Interviewer: How does a small protein grip an exposed beta sheet where small hydrophobic patches lie among charged and polar side chains? That is the problem posed by this site on a fluoroacetyl-CoA-specific thioesterase-like domain-containing protein from Thermotogota.

The target is: MTNLELLRGQSKTVERVVDESCLWNEDQEMAMFSYASTSGLSALVFHVAYEMIQPFLDENEVSVVIAADVRHISPVHVSERLAVGVKVIDIQDNRIKMRGVIMKGESKVLEMEFVRAVVSRNYLRRISIEKTT

The starting minibinder, 68 residues long, is: DRTADDYEFTVLRKLSDENGVTTYEAELKDGSIVTLKVKDDLIYIYDADGNFLFPGFESEHPVSNYER

Predicted structure:
Amino acid sequence: MTNLELLRGQSKTVERVVDESCLWNEDQEMAMFSYASTSGLSALVFHVAYEMIQPFLDENEVSVVIAADVRHISPVHVSERLAVGVKVIDIQDNRIKMRGVIMKGESKVLEMEFVRAVVSRNYLRRISIEKTT
Amino acid sequence: DRTADDYEFTVLRKLSDENGVTTYEAELKDGSIVTLKVKDDLIYIYDADGNFLFPGFESEHPVSNYER
């Protein structure tokens, strides 16, 4: 078991560009305006958290999001350059509680609290194989 | 792409603490002087001309440790 306590208090803020995978396209007419979806923006936060956490884990471990509470505060568009920040708030057993924020300049675009669970890659692989047989 | 690590600083002094915002004068690694504003666990970094540079969480650069 990896010593997750090394993650306590860790944070990371990086610049990211909103790409086409973040496009809000639930409404086909509105897709022409290139708004980023809440789910697309949330994925930016989740990926930054993954990048921060994985170096602290064993190679047979991965972190996955199991809960998230999201507030989408203001709209942004595909192609915009944003600051994406994450911070570890608490650690219990294999669960890492985190804050996330997306900033456009000085303004909040999105904020969230979310939980990542550290699990075995072999366990996940095993479940996938059992389902396909 | 920029990261908070590109804006590592050393706090020189506290300038003010009002309305939930704490303001510091700080020095970047290259010697340039910046202003930090801390609010709601976030740090906002400004150059000498008042232009916004980059944000981050306070824990990336624990400002409170320099006051002690």

Designer: Every structure and effect on binding here is computed by a predictive model, not measured. Each mutant is compared with the parent, the best design so far.

Interviewer: What does glycine 56 to tyrosine do, in the binder's fifth strand?

Designer: It scores above the start and becomes the parent. Glycine hardly reaches the target's Thr13, whereas the tyrosine rests against it. That added surface seems to outweigh two lost packing contacts, from the binder's Phe57 to target Ser11 and from its Glu60 to Thr13.

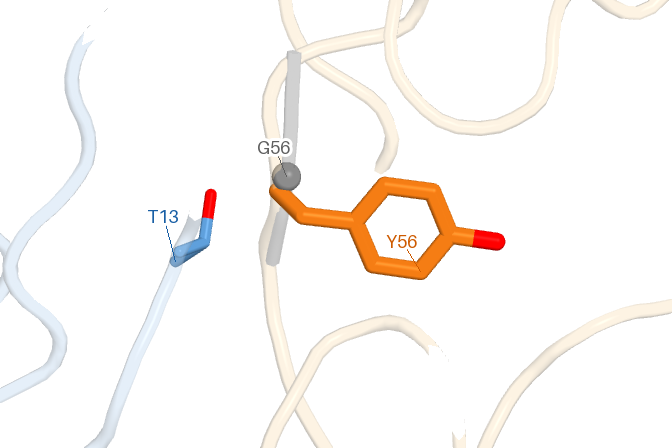
Glycine 56 to tyrosine beside Thr13, with the old side chain in gray, the new in orange and target residues in blue. In every panel, a dashed line is a polar contact in that particular model; the text follows the consensus of the predictions, so the two can differ.

Interviewer: And aspartate 41 to glutamate with phenylalanine 52 to valine, both in loops?

Designer: This mutant scores below the parent. Glu41 keeps the salt bridges to the target's Lys87 and Arg99 but stops packing against Lys87, while Val52 meets target Gly105 and Glu106 with a smaller side chain. The binder's Asp40 gains salt bridges to target Arg99 and Lys108, apparently without compensating.

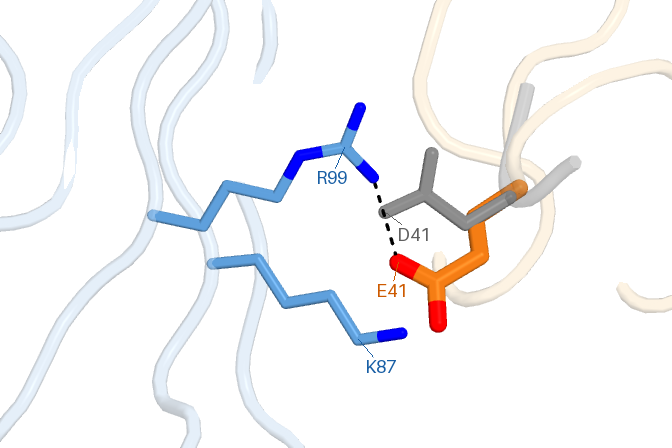
Aspartate 41 to glutamate, with the target's Lys87 and Arg99.

Interviewer: What about aspartate 1 to methionine, at the N-terminus, with tyrosine 44 to phenylalanine in the fourth strand?

Designer: The pair scores above the parent, and both are carried forward. Asp1 forms a salt bridge with the target's Arg81 but sits near its negative Glu15. Methionine instead lies along target Glu15, Arg16 and Val17. Phe44 keeps the tyrosine's contacts with target Met103 and Glu106. Relieving repulsion may help, though neither mutation is tested alone.

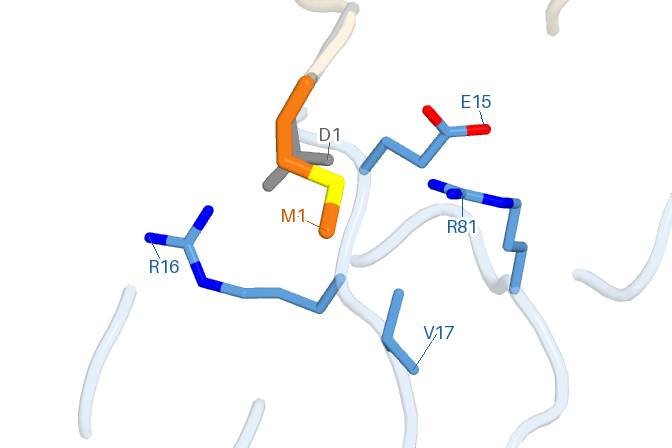
Aspartate 1 to methionine, with the target's Glu15, Arg16, Val17 and Arg81.

Interviewer: How about tyrosine 56 to glutamate with glutamate 60 to tyrosine, in the loop after the fifth strand?

Designer: That scores below the parent. Glu56 only grazes the target's Thr13. Glu60 hydrogen-bonds to target Ser11 and Thr13, and tyrosine exchanges those bonds for contact with Gly9, so both mutations loosen the modelled hold on one target strand.

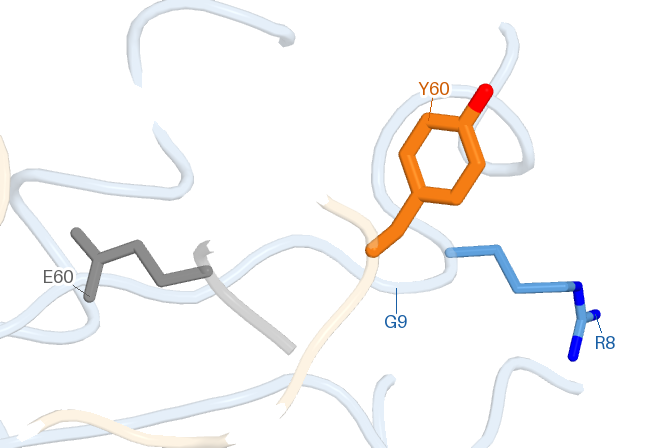
Glutamate 60 to tyrosine near the target's Arg8 and Gly9, with the parent laid onto the new pose.

Interviewer: What comes of phenylalanine 52 to glutamate with phenylalanine 54 to tryptophan?

Designer: It scores far below the parent and cannot be placed reliably. In the parent, Phe52 touches the target's Gly105 and Glu106, and Phe54, in the fifth strand, covers target Thr13 and Ala83. An acid might repel Glu106, and tryptophan might be too bulky, but both are guesses.

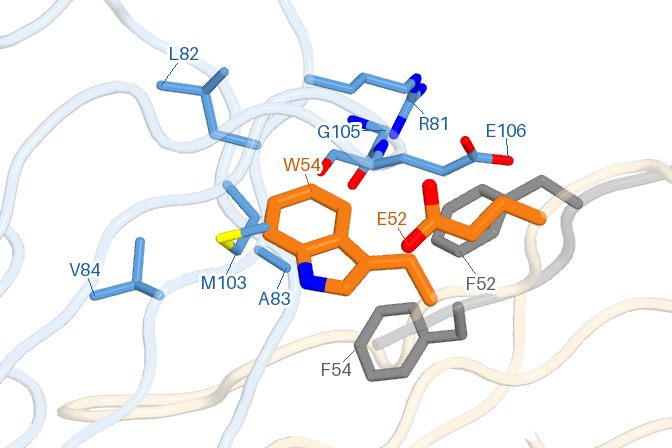
Phenylalanine 52 to glutamate and phenylalanine 54 to tryptophan, laid onto the parent's pose near the target's Ala83, Met103, Gly105 and Glu106.

Interviewer: And glutamate 58 to aspartate, in a loop?

Designer: It scores far below the parent. Glu58 has no stable target contact, and aspartate merely brushes the target's Lys87. Elsewhere, the binder's Phe54 leaves target Ala83 and its Glu60 leaves Ser11. The shorter side chain may reshape the loop, though its own contacts don't explain the drop.

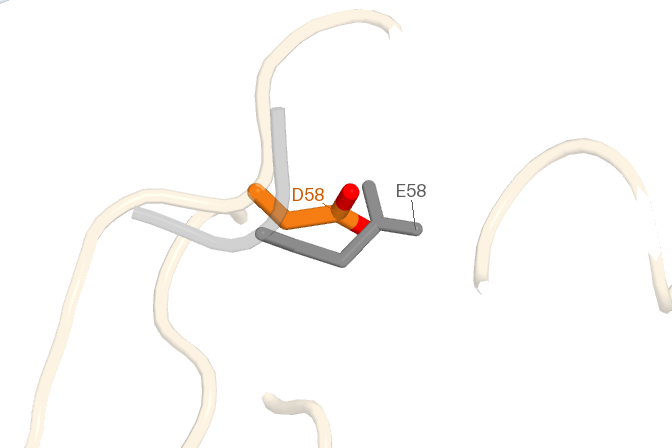
Glutamate 58 to aspartate, with no target residue near enough to draw.

Interviewer: What about phenylalanine 54 to methionine with proline 55 to alanine?

Designer: Together they score far below the parent. Phe54 and Pro55 cover the target's Thr13, Ala83 and Met103 between them, and their replacements only skim that surface. The binder's Leu42 also loses Met103. Rigid rings probably fill this patch better than a flexible chain and a methyl group.

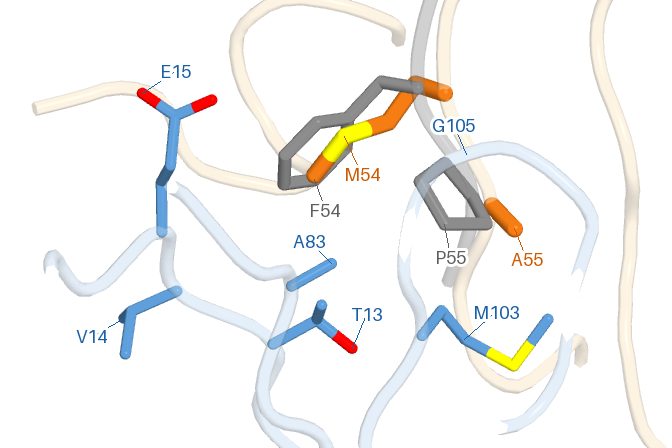
Phenylalanine 54 to methionine and proline 55 to alanine, with the target's Thr13, Ala83 and Met103.

Interviewer: At the N-terminus, what of methionine 1 to proline with arginine 2 to glutamate?

Designer: The mutant scores below the parent. Proline retains the target's Glu15 but loses Arg16 and Val17. Position 2 keeps its backbone pairing with Glu15, but arginine's salt bridge gives way to two neighbouring negative charges, a likely cost.

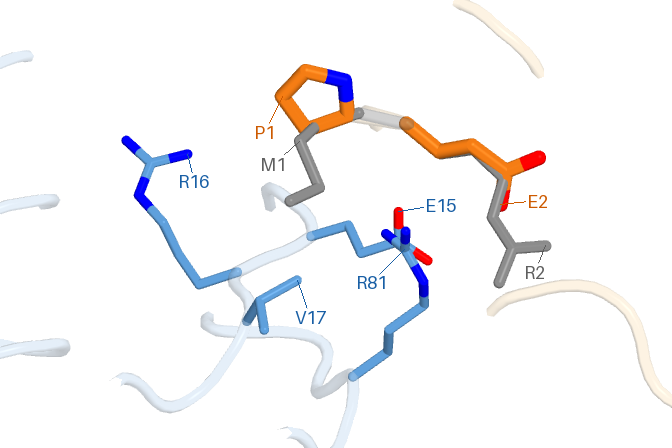
Methionine 1 to proline and arginine 2 to glutamate, with the target's Glu15, Arg16, Val17 and Arg81.

Interviewer: And arginine 2 to lysine with phenylalanine 57 to asparagine?

Designer: This scores far below the parent, with no trustworthy arrangement of the complex. Phe57, in the fifth strand, normally spans the target's Gly85, Val86, Lys87, Arg99 and Val101. Since lysine preserves the charge facing target Glu15, losing the ring is the likelier cause, though it isn't isolated.

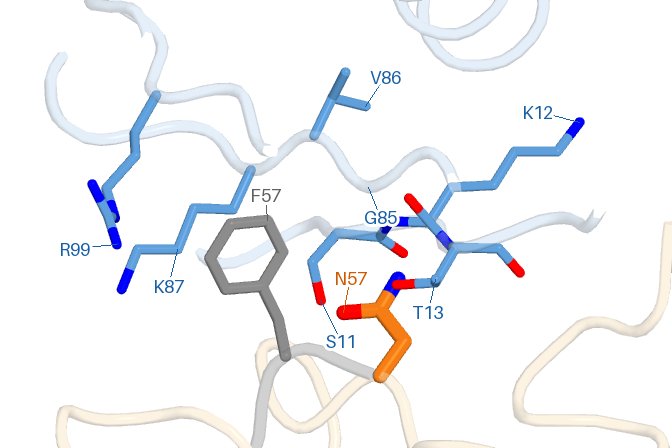
Phenylalanine 57 to asparagine, laid onto the parent's pose near the target's Gly85, Val86, Lys87 and Arg99.

Interviewer: How does aspartate 41 to tryptophan fare with proline 55 to asparagine?

Designer: It scores far below the parent. Tryptophan leans on the target's Arg99 but forfeits the salt bridges to it and Lys87. Asn55 keeps target Met103 and loses Ala83. Each swap plausibly mismatches its surroundings, with a neutral ring beside positive charges and an amide on a nonpolar patch.

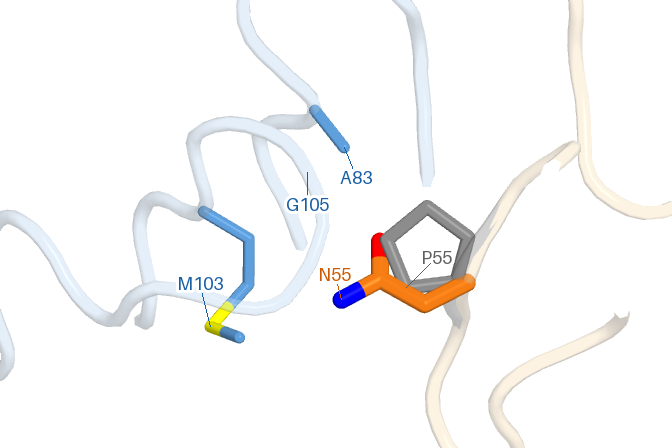
Proline 55 to asparagine, with the target's Ala83, Met103 and Gly105.

Interviewer: What about phenylalanine 57 to leucine with serine 59 to leucine?

Designer: That pair scores far below the parent. Leu57 keeps most of the ring's contacts but misses the target's Arg99. In the loop, Leu59 replaces a hydrogen bond to target Ser11 with packing against Ser11 and Lys87. The binder's Phe54 and Tyr56 also lose contacts, suggesting a disturbed fit along the strand.

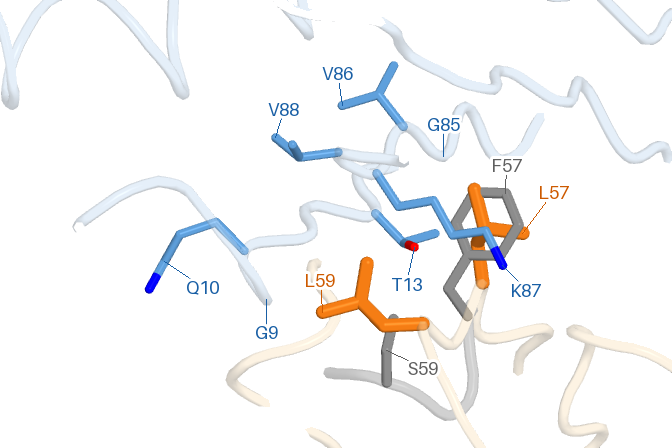
Phenylalanine 57 to leucine and serine 59 to leucine, with the target's Thr13, Gly85, Val86 and Lys87.

Interviewer: And threonine 3 to isoleucine with alanine 4 to isoleucine, in the N-terminal loop?

Designer: The mutant scores far below the parent, and its position on the target is uncertain. Thr3 normally touches the target's Val14, while Ala4 pairs backbone to backbone with target Thr13. Bulkier side chains may obstruct that close approach.

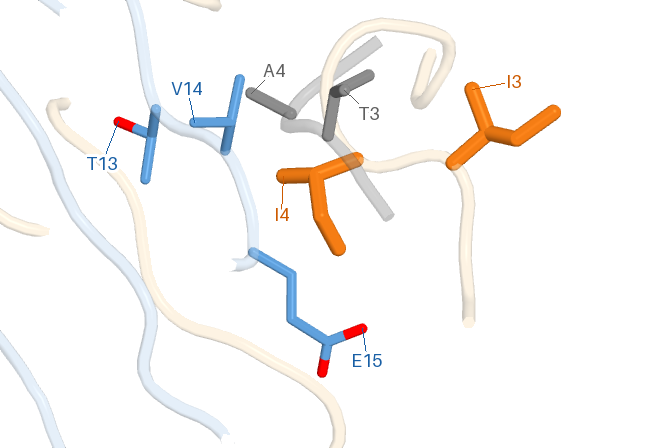
Threonine 3 to isoleucine and alanine 4 to isoleucine, laid onto the parent's pose beside the target's Thr13, Val14 and Glu15.

Interviewer: What does phenylalanine 52 to lysine do?

Designer: It scores far below the parent. Lysine gains a salt bridge to the target's Glu106 but loses the ring's contact with Gly105. An exposed ion pair may be worth less than a flat ring over glycine, which also fits the valine and glutamate mutants here.

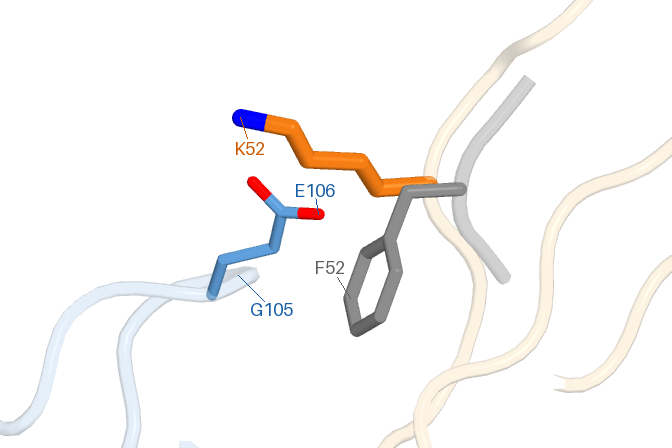
Phenylalanine 52 to lysine, with the target's Gly105 and Glu106.

Interviewer: And glutamate 60 to tyrosine by itself?

Designer: Alone, it scores far below the parent. The hydrogen bonds to the target's Ser11 and Thr13 again give way to contact with Gly9, suggesting that they anchor this loop. The contacts don't explain why the drop is smaller when Glu56 accompanies it in the binder.

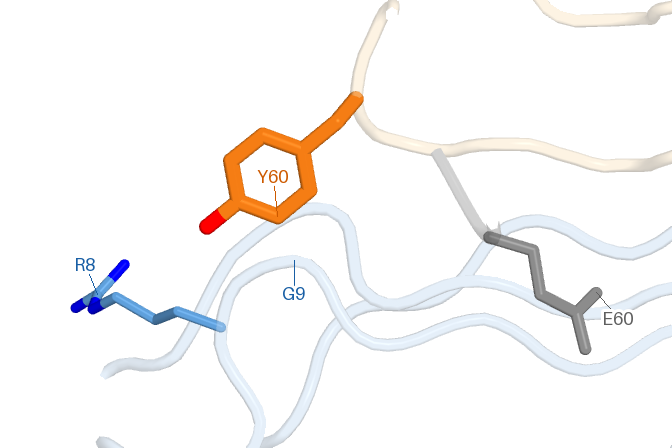
Glutamate 60 to tyrosine beside the target's Arg8 and Gly9, with the parent superimposed on the mutant's pose.

Interviewer: What about phenylalanine 54 to tyrosine?

Designer: That scores far below the parent. Tyrosine hydrogen-bonds to the backbone of the target's Glu15, but the packing against Thr13 and Ala83 disappears. Accommodating the hydroxyl seems to pull the ring off its patch.

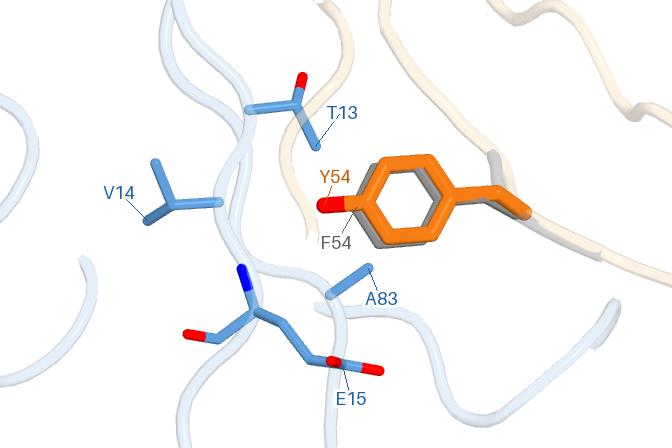
Phenylalanine 54 to tyrosine, with the target's Thr13, Val14, Glu15 and Ala83.

Interviewer: And phenylalanine 54 to tyrosine combined with proline 55 to leucine?

Designer: This also scores far below the parent, and yields no dependable pose. The parent's fit over the target's Ala83 and Met103 is presumably disrupted, but tyrosine alone already causes a large drop, so leucine's share is unknown.

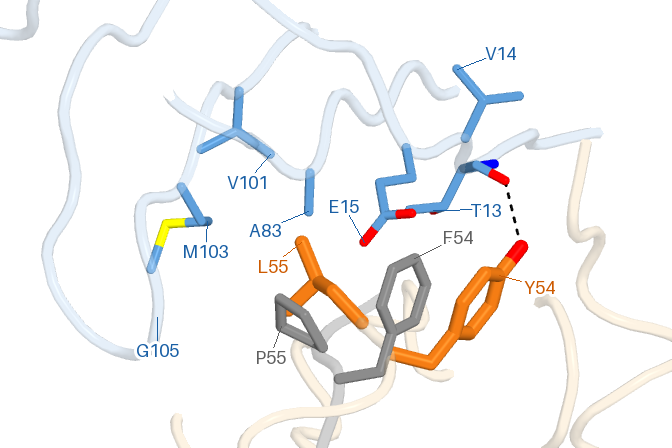
Phenylalanine 54 to tyrosine and proline 55 to leucine, with the target's Thr13, Ala83, Val101 and Met103.

Interviewer: What comes of alanine 4 to glycine with phenylalanine 57 to tyrosine?

Designer: It scores above the parent and replaces it. Gly4 preserves the backbone pairing with the target's Thr13. Tyr57 still covers target Gly85, Val86, Lys87 and Val101, though it loses Arg99 and a backbone hydrogen bond to Thr13. The binder's Glu60 also loses its backbone bond to target Ser11. These contacts don't explain the gain, and neither mutation can take sole credit.

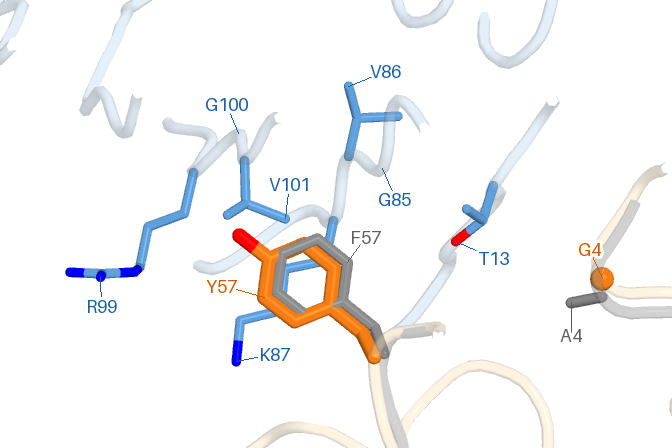
Alanine 4 to glycine and phenylalanine 57 to tyrosine, with the target's Thr13, Gly85, Val86, Lys87 and Val101.

Interviewer: How about threonine 23 to valine, in the second strand, with glutamate 58 to aspartate?

Designer: The mutant scores far below the new parent and has no convincing placement. Neither original residue touches the target consistently. Asp58 is the suspect given its earlier result, although valine could contribute.

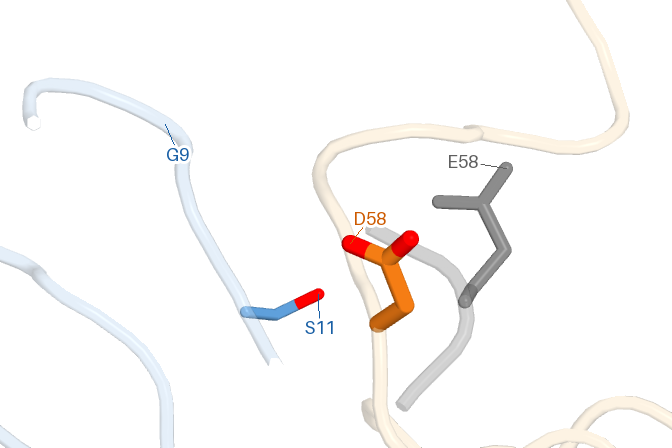
Glutamate 58 to aspartate, with the target's Gly9 and Ser11.

Interviewer: And threonine 10 to glutamate, in the first strand, with glutamate 58 to aspartate?

Designer: It too scores far below the parent. Position 10 makes no lasting target contact either way, and Asp58 just grazes the target's Lys87. The binder's Phe54, Tyr56 and Glu60 lose packing against target Ala83, Thr13 and Ser11 respectively, again suggesting that Glu58 supports its neighbours indirectly.

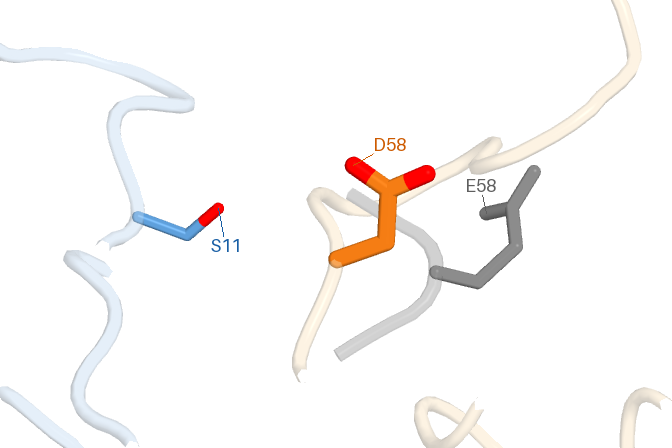
Glutamate 58 to aspartate, with the target's Ser11.

Interviewer: Which design comes out best overall?

Designer: The one combining aspartate 1 to methionine, alanine 4 to glycine, tyrosine 44 to phenylalanine, glycine 56 to tyrosine and phenylalanine 57 to tyrosine. It scores far above the start, and its interface is predicted with confidence.

Its sequence is: MRTGDDYEFTVLRKLSDENGVTTYEAELKDGSIVTLKVKDDLIFIYDADGNFLFPYYESEHPVSNYER

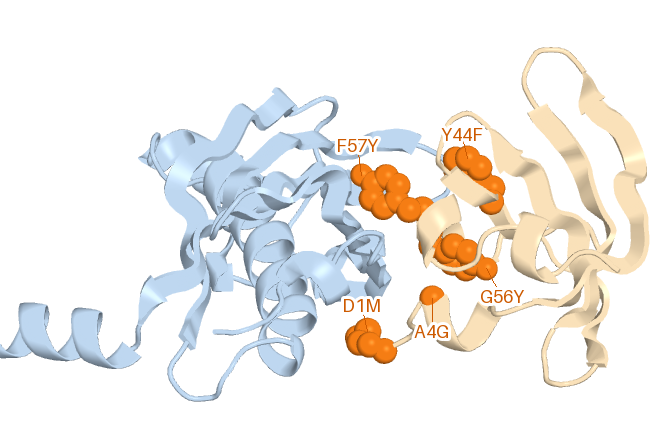
The whole final complex, with the target pale blue, the binder pale orange and side chains that differ from the start as orange spheres.

Interviewer: So what does this target want from a binder?

Designer: The predictions favor a row of rings across the sheet: the binder's Phe52 over target Gly105, Phe54 and Pro55 around Ala83, Tyr56 on Thr13, and an aromatic residue at 57 over Gly85 and Val101. Beside them, the binder's Leu42 and Phe44 cover target Met103, and its Tyr46 hydrogen-bonds to Glu106.

Around that core they favor matched polar partners, with the binder's Ser59 and Glu60 bonding to target Ser11 and Thr13, Asp41 facing Lys87, and Arg2 facing Glu15. The preferred N-terminal loop has methionine at 1 and a small residue at 4, though that evidence comes from paired mutations.

They disfavor shortening the binder's Glu58, replacing its Glu60 with a ring and, less certainly, placing an acid beside target Glu15. At binder positions 52 and 54, they favor keeping phenylalanine's packing even over a new salt bridge or hydrogen bond.